# Replacing residues in a minibinder against an SCP2 domain

The surface covered by this binder is a mostly helical patch, edged by loops and a short stretch of strand, on an SCP2 domain-containing protein from an Acidimicrobiia bacterium. The binder has 77 residues and three helices. All structures and binding outcomes here are predictions, with no experimental measurements behind them.

Target: MGPHPFLSPEWIEAALVLREELASAAPIPVHVARVNLVVTDTPFDDGQFRAYIDTEAGGPLPIPGTLDNADATVILDYPAALAAFVTDDPDIVAHGFLTGTLRVDGDLALVLILFGEGMTDEQAAFARHAQTRLRAITILSED

Starting binder: MSRRRRRRRDRRSWRAIAFLADFISEYQEENLEEAGIDPEEAREPLEVIREAVEEEGLEDLLKFVDTLLDYVDRLER

Modelled complex:
Amino acid sequence: MGPHPFLSPEWIEAALVLREELASAAPIPVHVARVNLVVTDTPFDDGQFRAYIDTEAGGPLPIPGTLDNADATVILDYPAALAAFVTDDPDIVAHGFLTGTLRVDGDLALVLILFGEGMTDEQAAFARHAQTRLRAITILSED
Amino acid sequence: MSRRRRRRRDRRSWRAIAFLADFISEYQEENLEEAGIDPEEAREPLEVIREAVEEEGLEDLLKFVDTLLDYVDRLER
């Protein structure tokens, strides 16, 4: 089916199908981390979307929902989330950190390790592949 | 070939990562304004952090720090 707006209900359904397709290929985690994600200012519903990453439950792939006992919570606005998870636009992510529209409550050092130097080559390649697949289901042109 | 990965970070790498984490946390707490980046306030700590990250060979974090510095430079224009 065609692409959808990032985090729209249709996008979420497509992303969950994609996650199921990729789950068996996820590398064994090097680090155990549980990170909640809160995306603010979305153009849908009440303007917020919640997900989590549990490295033991699908690697770097977010799952809708919230963990009760997470190591950290990453709060970021809609453009920063698109840049971080789909388009890989470091300027937008840097803007988020420096303006406070992307912040981390909890173990920030763990988050930096997890998404930076804490991945094996296999994990990084898997993450890049997943990101490529997410781009394919996301409306990216123009706006 | 399956092998247990030992710790990927030694104490020096941990220190560089902690510097960056501390900077971001303190900067965000003290600059709670919606659009408040003070380039002079951010540049010097980021340059010190960059040197530490570069010395430890943390290539992904070095690119991230360079992106932050480039953004700060553009704000001064």

Each trial made replacements in the best design so far and was compared with it. Replaced residues always belong to the binder, and their partners to the target.

## Trial 1: A21W + R74H

A21 in helix 1 and R74 in helix 3 had no assignable contacts, because the starting design could not be placed reliably on the target. With A21W + R74H, predicted affinity fell. The placement remained uncertain, so contacts could not explain the drop.

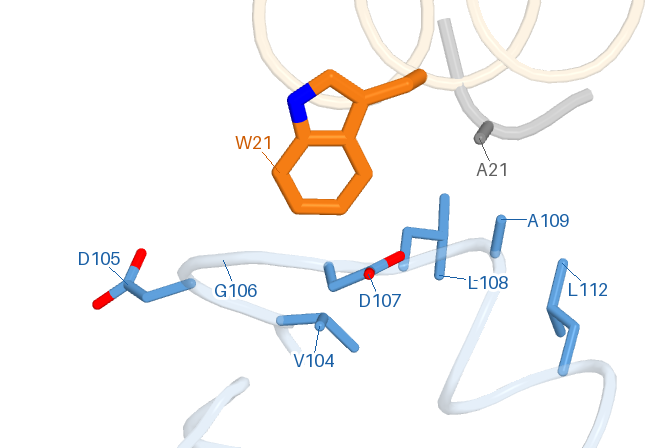
A21W near target L108, A109 and L112, with the old side chain gray, the new one orange and target residues blue, as in all close-ups. In every panel, a dashed line is a polar contact in that particular model; the discussion ignores those that don't recur across predictions.

## Trial 2: I17T

I17, in helix 1, likewise had no known partner. The smaller, more polar threonine was predicted to be tolerated, and the starting design stayed the best. With neither version docked convincingly, this said little about what the position needed.

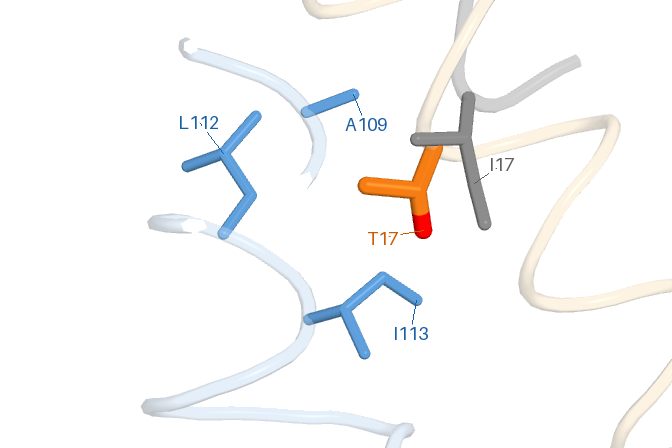
I17T with target A109, L112 and I113.

## Trial 3: D60N + T67A

D60 and T67 lay in helix 3, still without defined partners. The pair was predicted to be advantageous and was carried forward.

A credible complex now emerged. N60 lay against target G116 and hydrogen-bonded to its backbone, while its own backbone bonded to E117. A67 touched target P90 and D91. Removing a negative charge near E117 may have helped, as may a smaller residue at 67.

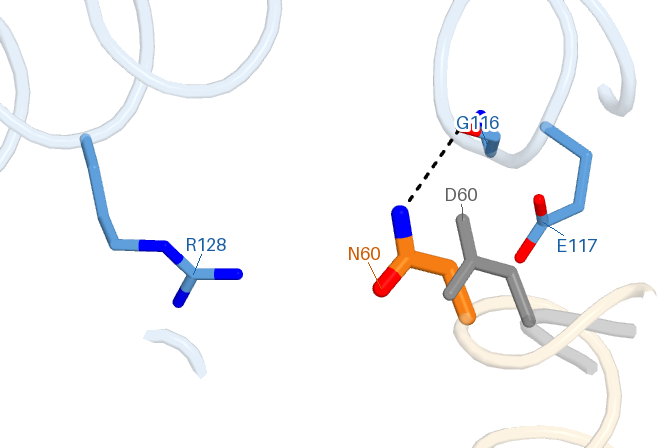
D60N with target G116, E117 and R128.

## Trial 4: L20Y + A21M

In helix 1, L20 rested on target L112, and A21 on L108 and A109. The variant was inferior by the score and had no dependable docking position. Both replacements added bulk, which may have held the helix off this nonpolar patch.

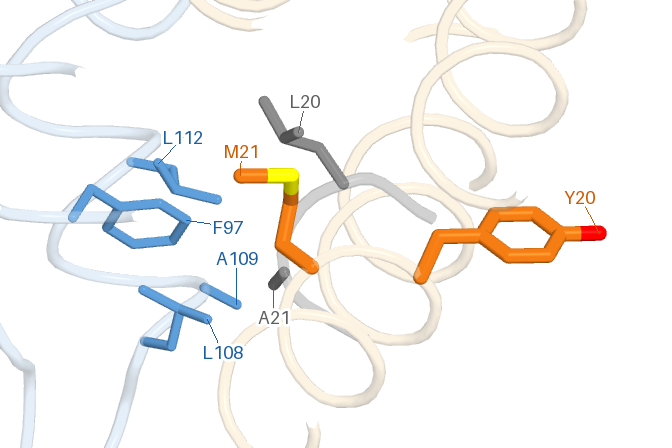
L20Y + A21M with target F97, L108, A109 and L112.

## Trial 5: F64Y

F64, in helix 3, sat against target V93, A94 and F97. Predicted affinity fell with tyrosine, and the binding mode became uncertain. The added hydroxyl probably lacked either room or a hydrogen-bond partner in these hydrophobic surroundings.

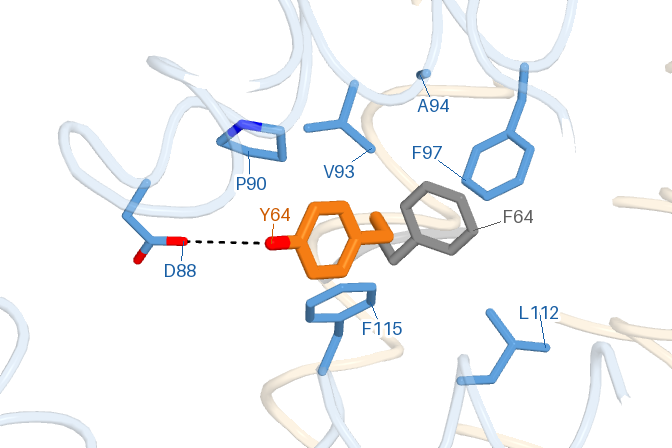
F64Y with target V93, A94 and F97.

## Trial 6: Q28M

Q28, in helix 1, hydrogen-bonded to the target backbone at F97 and L102. Methionine was predicted to be severely damaging, leaving no reliable complex. It has a similar reach but lacks the amide, suggesting that those bonds anchored the helix.

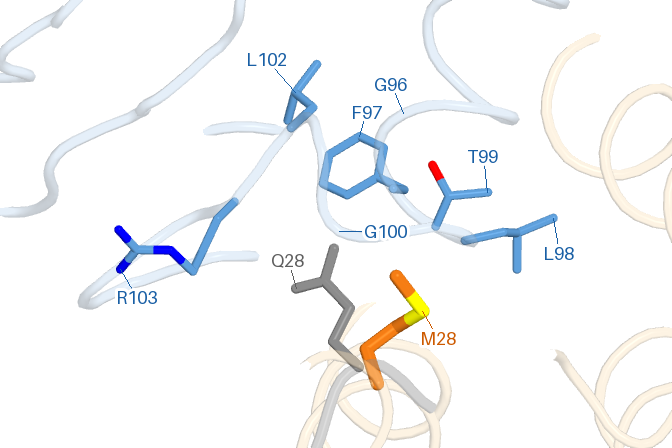
Q28M with target F97, L102 and R103.

## Trial 7: F64L

The ring of F64 again started against target V93, A94 and F97. With leucine, predicted affinity rose, and the replacement was kept.

L64 retained all three partners, and binder L61 gained a contact with target L112. A more compact hydrophobic side chain may have let helix 3 settle closer.

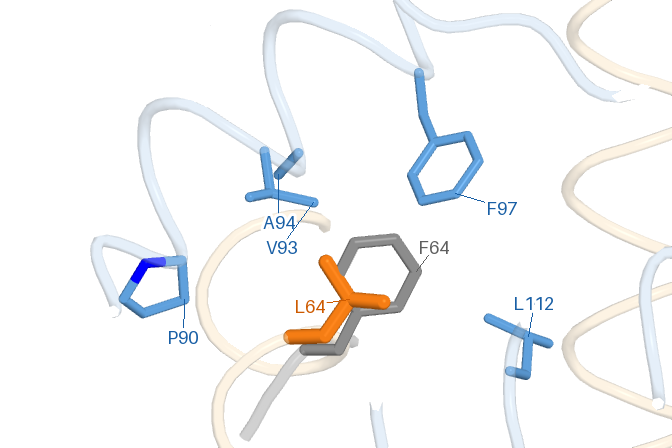
F64L with target V93, A94, F97 and L112.

## Trial 8: S13Q + N60A

S13, in helix 1, had no stable partner, while N60 touched target G116 and E117. The combination was superior by the score and became the best design so far.

Q13 reached target M119, and A60 kept both neighbours, so the asparagine amide was evidently dispensable. The gain could have come from glutamine's length, alanine's small size and helix preference, or both.

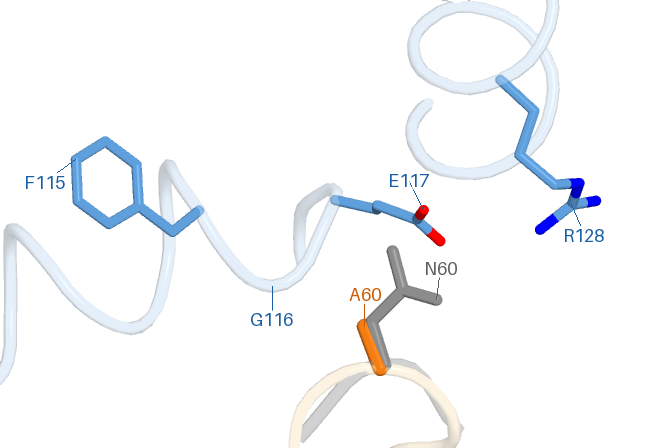
N60A with target G116 and E117.

## Trial 9: A21V + Y27F

A21 faced target L108 and A109, and Y27, further along helix 1, leaned on L98. Predicted affinity fell sharply, and the binder could no longer be placed with confidence. Branched valine may have crowded position 21, though loss of the tyrosine hydroxyl could also have mattered.

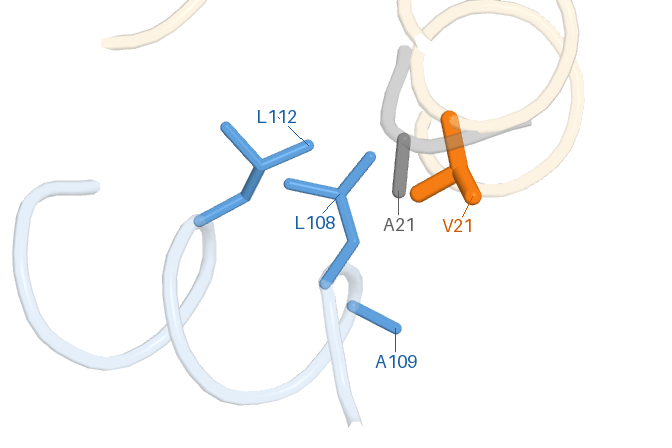
A21V with target L108, A109 and L112.

## Trial 10: L32V + L68N

L32, in a loop, touched target G100, and L68, in helix 3, covered A94 and L98. The pair was far inferior by the score, with no trustworthy binding mode. Putting a polar amide against two nonpolar residues was a plausible cause, although the shortened loop residue was not tested separately.

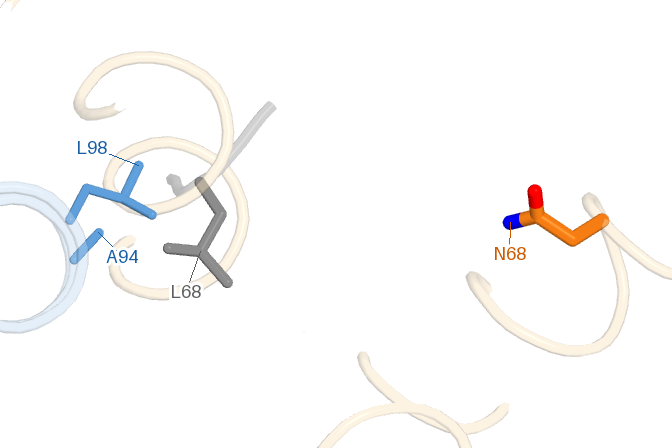
L68N, laid onto the earlier design's pose, with target A94 and L98.

## Trial 11: Y27W + D70R

Y27 lay against target L98, while D70, in helix 3, sat near the like charge of target D91. These replacements were predicted to be advantageous, and both were adopted.

W27 kept the L98 contact and added a hydrogen bond to its backbone, which the indole NH can donate. R70 turned the repulsion into a salt bridge. Either could explain the gain, which came although binder Q28 lost its packing against target F97.

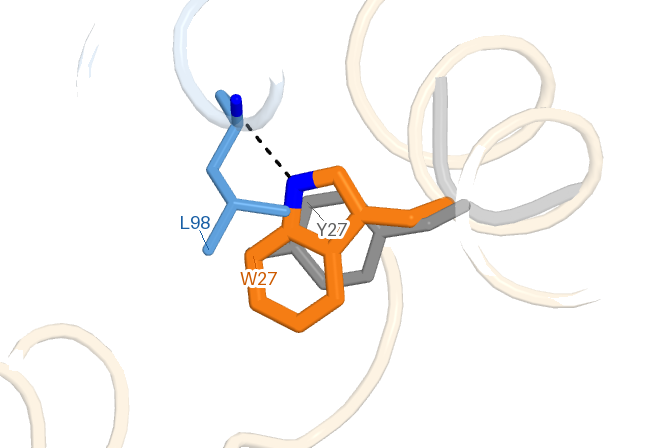
Y27W with target L98.

## Trial 12: I17Q + L61F

I17 in helix 1 touched target A109, L112 and I113, and L61 in helix 3 touched L112 and G116. A steep fall in predicted affinity followed.

Q17 kept only I113, and F61 only L112. Binder Q13, W14 and K63 lost target M119, H31 and P90 respectively, although binder E59 gained a backbone bond to E117. A polar residue and a bulky ring probably disturbed the fit around target L112.

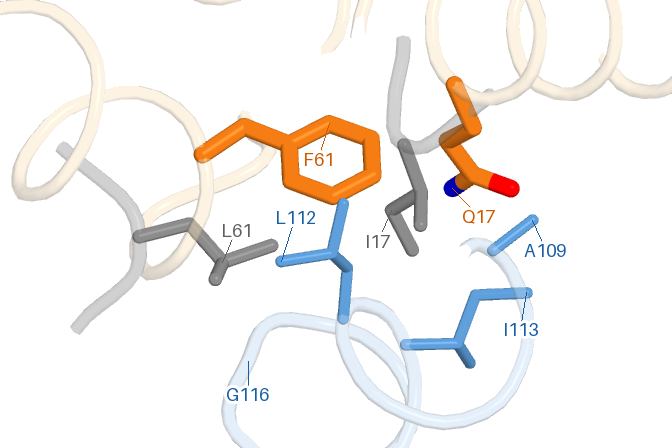
I17Q + L61F with target A109, L112, I113 and G116.

## Trial 13: Q13E + V72H

Q13 contacted target M119, and V72, in helix 3, only grazed L98. The pair was predicted to be highly damaging, and the docking became unreliable. Such modest contacts did not readily explain the loss, though a new charge at 13 or a polar ring at 72 might have contributed.

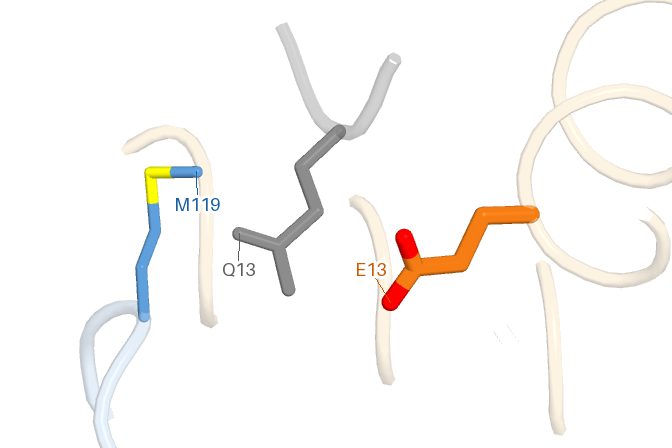
Q13E, laid onto the earlier design's pose, with target M119.

## Trial 14: I24M + Q28I

I24, in helix 1, bridged target F97 and L108, and Q28 bonded to the backbone of F97 and L102. Predicted affinity fell heavily, and no convincing complex remained. Isoleucine cannot make the amide's hydrogen bonds, echoing trial 6, so the effect of M24 stayed unclear.

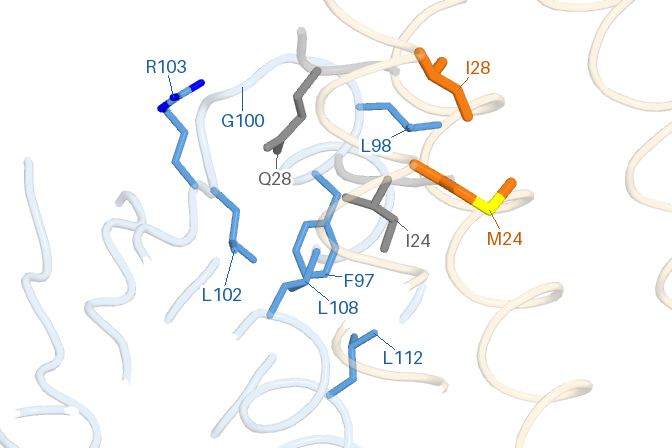
I24M + Q28I, laid onto the earlier design's pose, with target F97, L102 and L108.

## Trial 15: A60T + L64W

A60 adjoined target G116 and E117, and L64 met V93, A94 and F97. By the score, the variant was greatly inferior.

T60 touched G116 and made a backbone bond to E117. W64 kept V93 but traded A94 and F97 for target P90, L112, F115 and G116. Binder L32 regained target G100, while Q13 lost M119. The wider contacts may have reflected a ring too large for leucine's site, though threonine could share the responsibility.

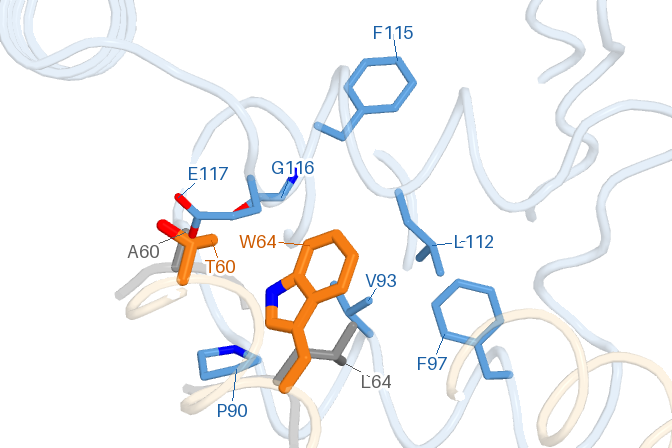
A60T + L64W with target V93, F97, L112, G116 and E117.

## Trial 16: D10E

D10, in helix 1, only brushed target M119. Glutamate left predicted affinity essentially unchanged and was not retained. E10 also skimmed target V30, but the same charge with marginally more contact apparently offered little.

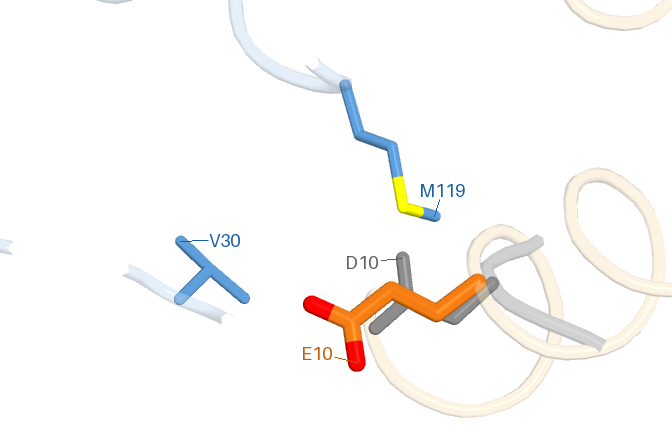
D10E with target V30 and M119.

## Trial 17: L64M + R70N

L64 sat against target V93, A94 and F97, and R70 paired with D91. Together the replacements were predicted to be very damaging.

M64 kept F97 and reached L112 but left V93 and A94, while N70 had no lasting partner. Binder L32 touched target G100 again. Poorer packing and the missing salt bridge were both plausible causes.

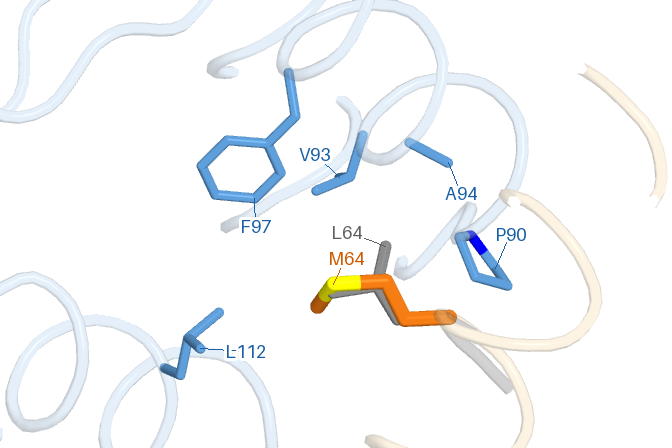
L64M with target V93, A94, F97 and L112.

## Trial 18: I24E + Q28L

I24 lay between target F97 and L108, with Q28 bonded to the backbone at F97 and L102. Predicted affinity fell a long way, and the binder's position became unresolved. Glutamate put a charge against hydrophobic residues and leucine removed the amide, so either might have sufficed.

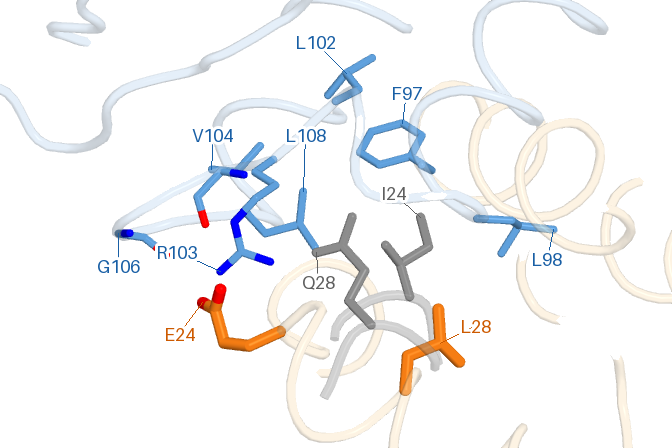
I24E + Q28L, laid onto the earlier design's pose, with target F97, L102 and L108.

## Trial 19: S25N + E44R

S25, in helix 1, made glancing contact with target L108, and E44, in helix 2, had no steady partner. Predicted affinity rose, and both replacements were kept. N25 still only grazed L108 and R44 found no partner, so the contacts left the gain unexplained.

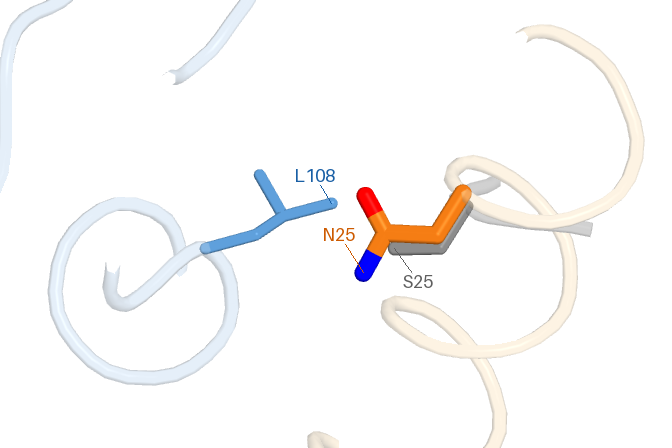
S25N with target L108.

## What this target wants

The design from trial 19 was the overall best, far superior to the start by the score and with a confidently predicted interface. It carried S13Q + S25N + Y27W + E44R + D60A + F64L + T67A + D70R.

Final binder: MSRRRRRRRDRRQWRAIAFLADFINEWQEENLEEAGIDPEEARRPLEVIREAVEEEGLEALLKLVDALLRYVDRLER

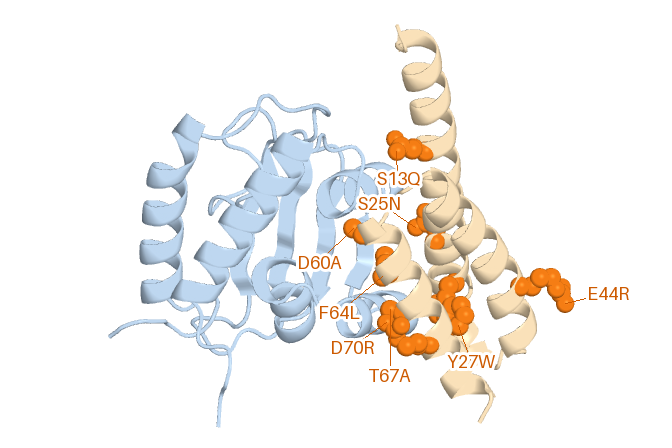
The final complex, with the target pale blue, the binder pale orange and side chains that differ from the start as orange spheres.

The predictions favored a close hydrophobic fit from helices 1 and 3. Binder I17, L20, A21 and I24 covered target F97, L108, A109, L112 and I113, while L61, L64 and L68 covered V93, A94, F97, L98 and L112. Binder W14 and Y71 flanked this core but were never varied. Leucine was the best residue tried at 64, and alanine suited 21, 60 and 67, although those three positions changed only in pairs.

The predictions also favored specific polar partners. The clearest was binder Q28, bonded to the target backbone at F97 and L102. W27, bonded to the backbone of target L98, and R70, opposite target D91, were beneficial as a pair.

The choices to avoid, by these predictions, were a nonpolar residue at 28 and an aromatic ring at 64. Paired trials also argued, less directly, against extra bulk at 21, a negative charge at 70, and polar residues at 17, 24 or 68 once the interface had formed.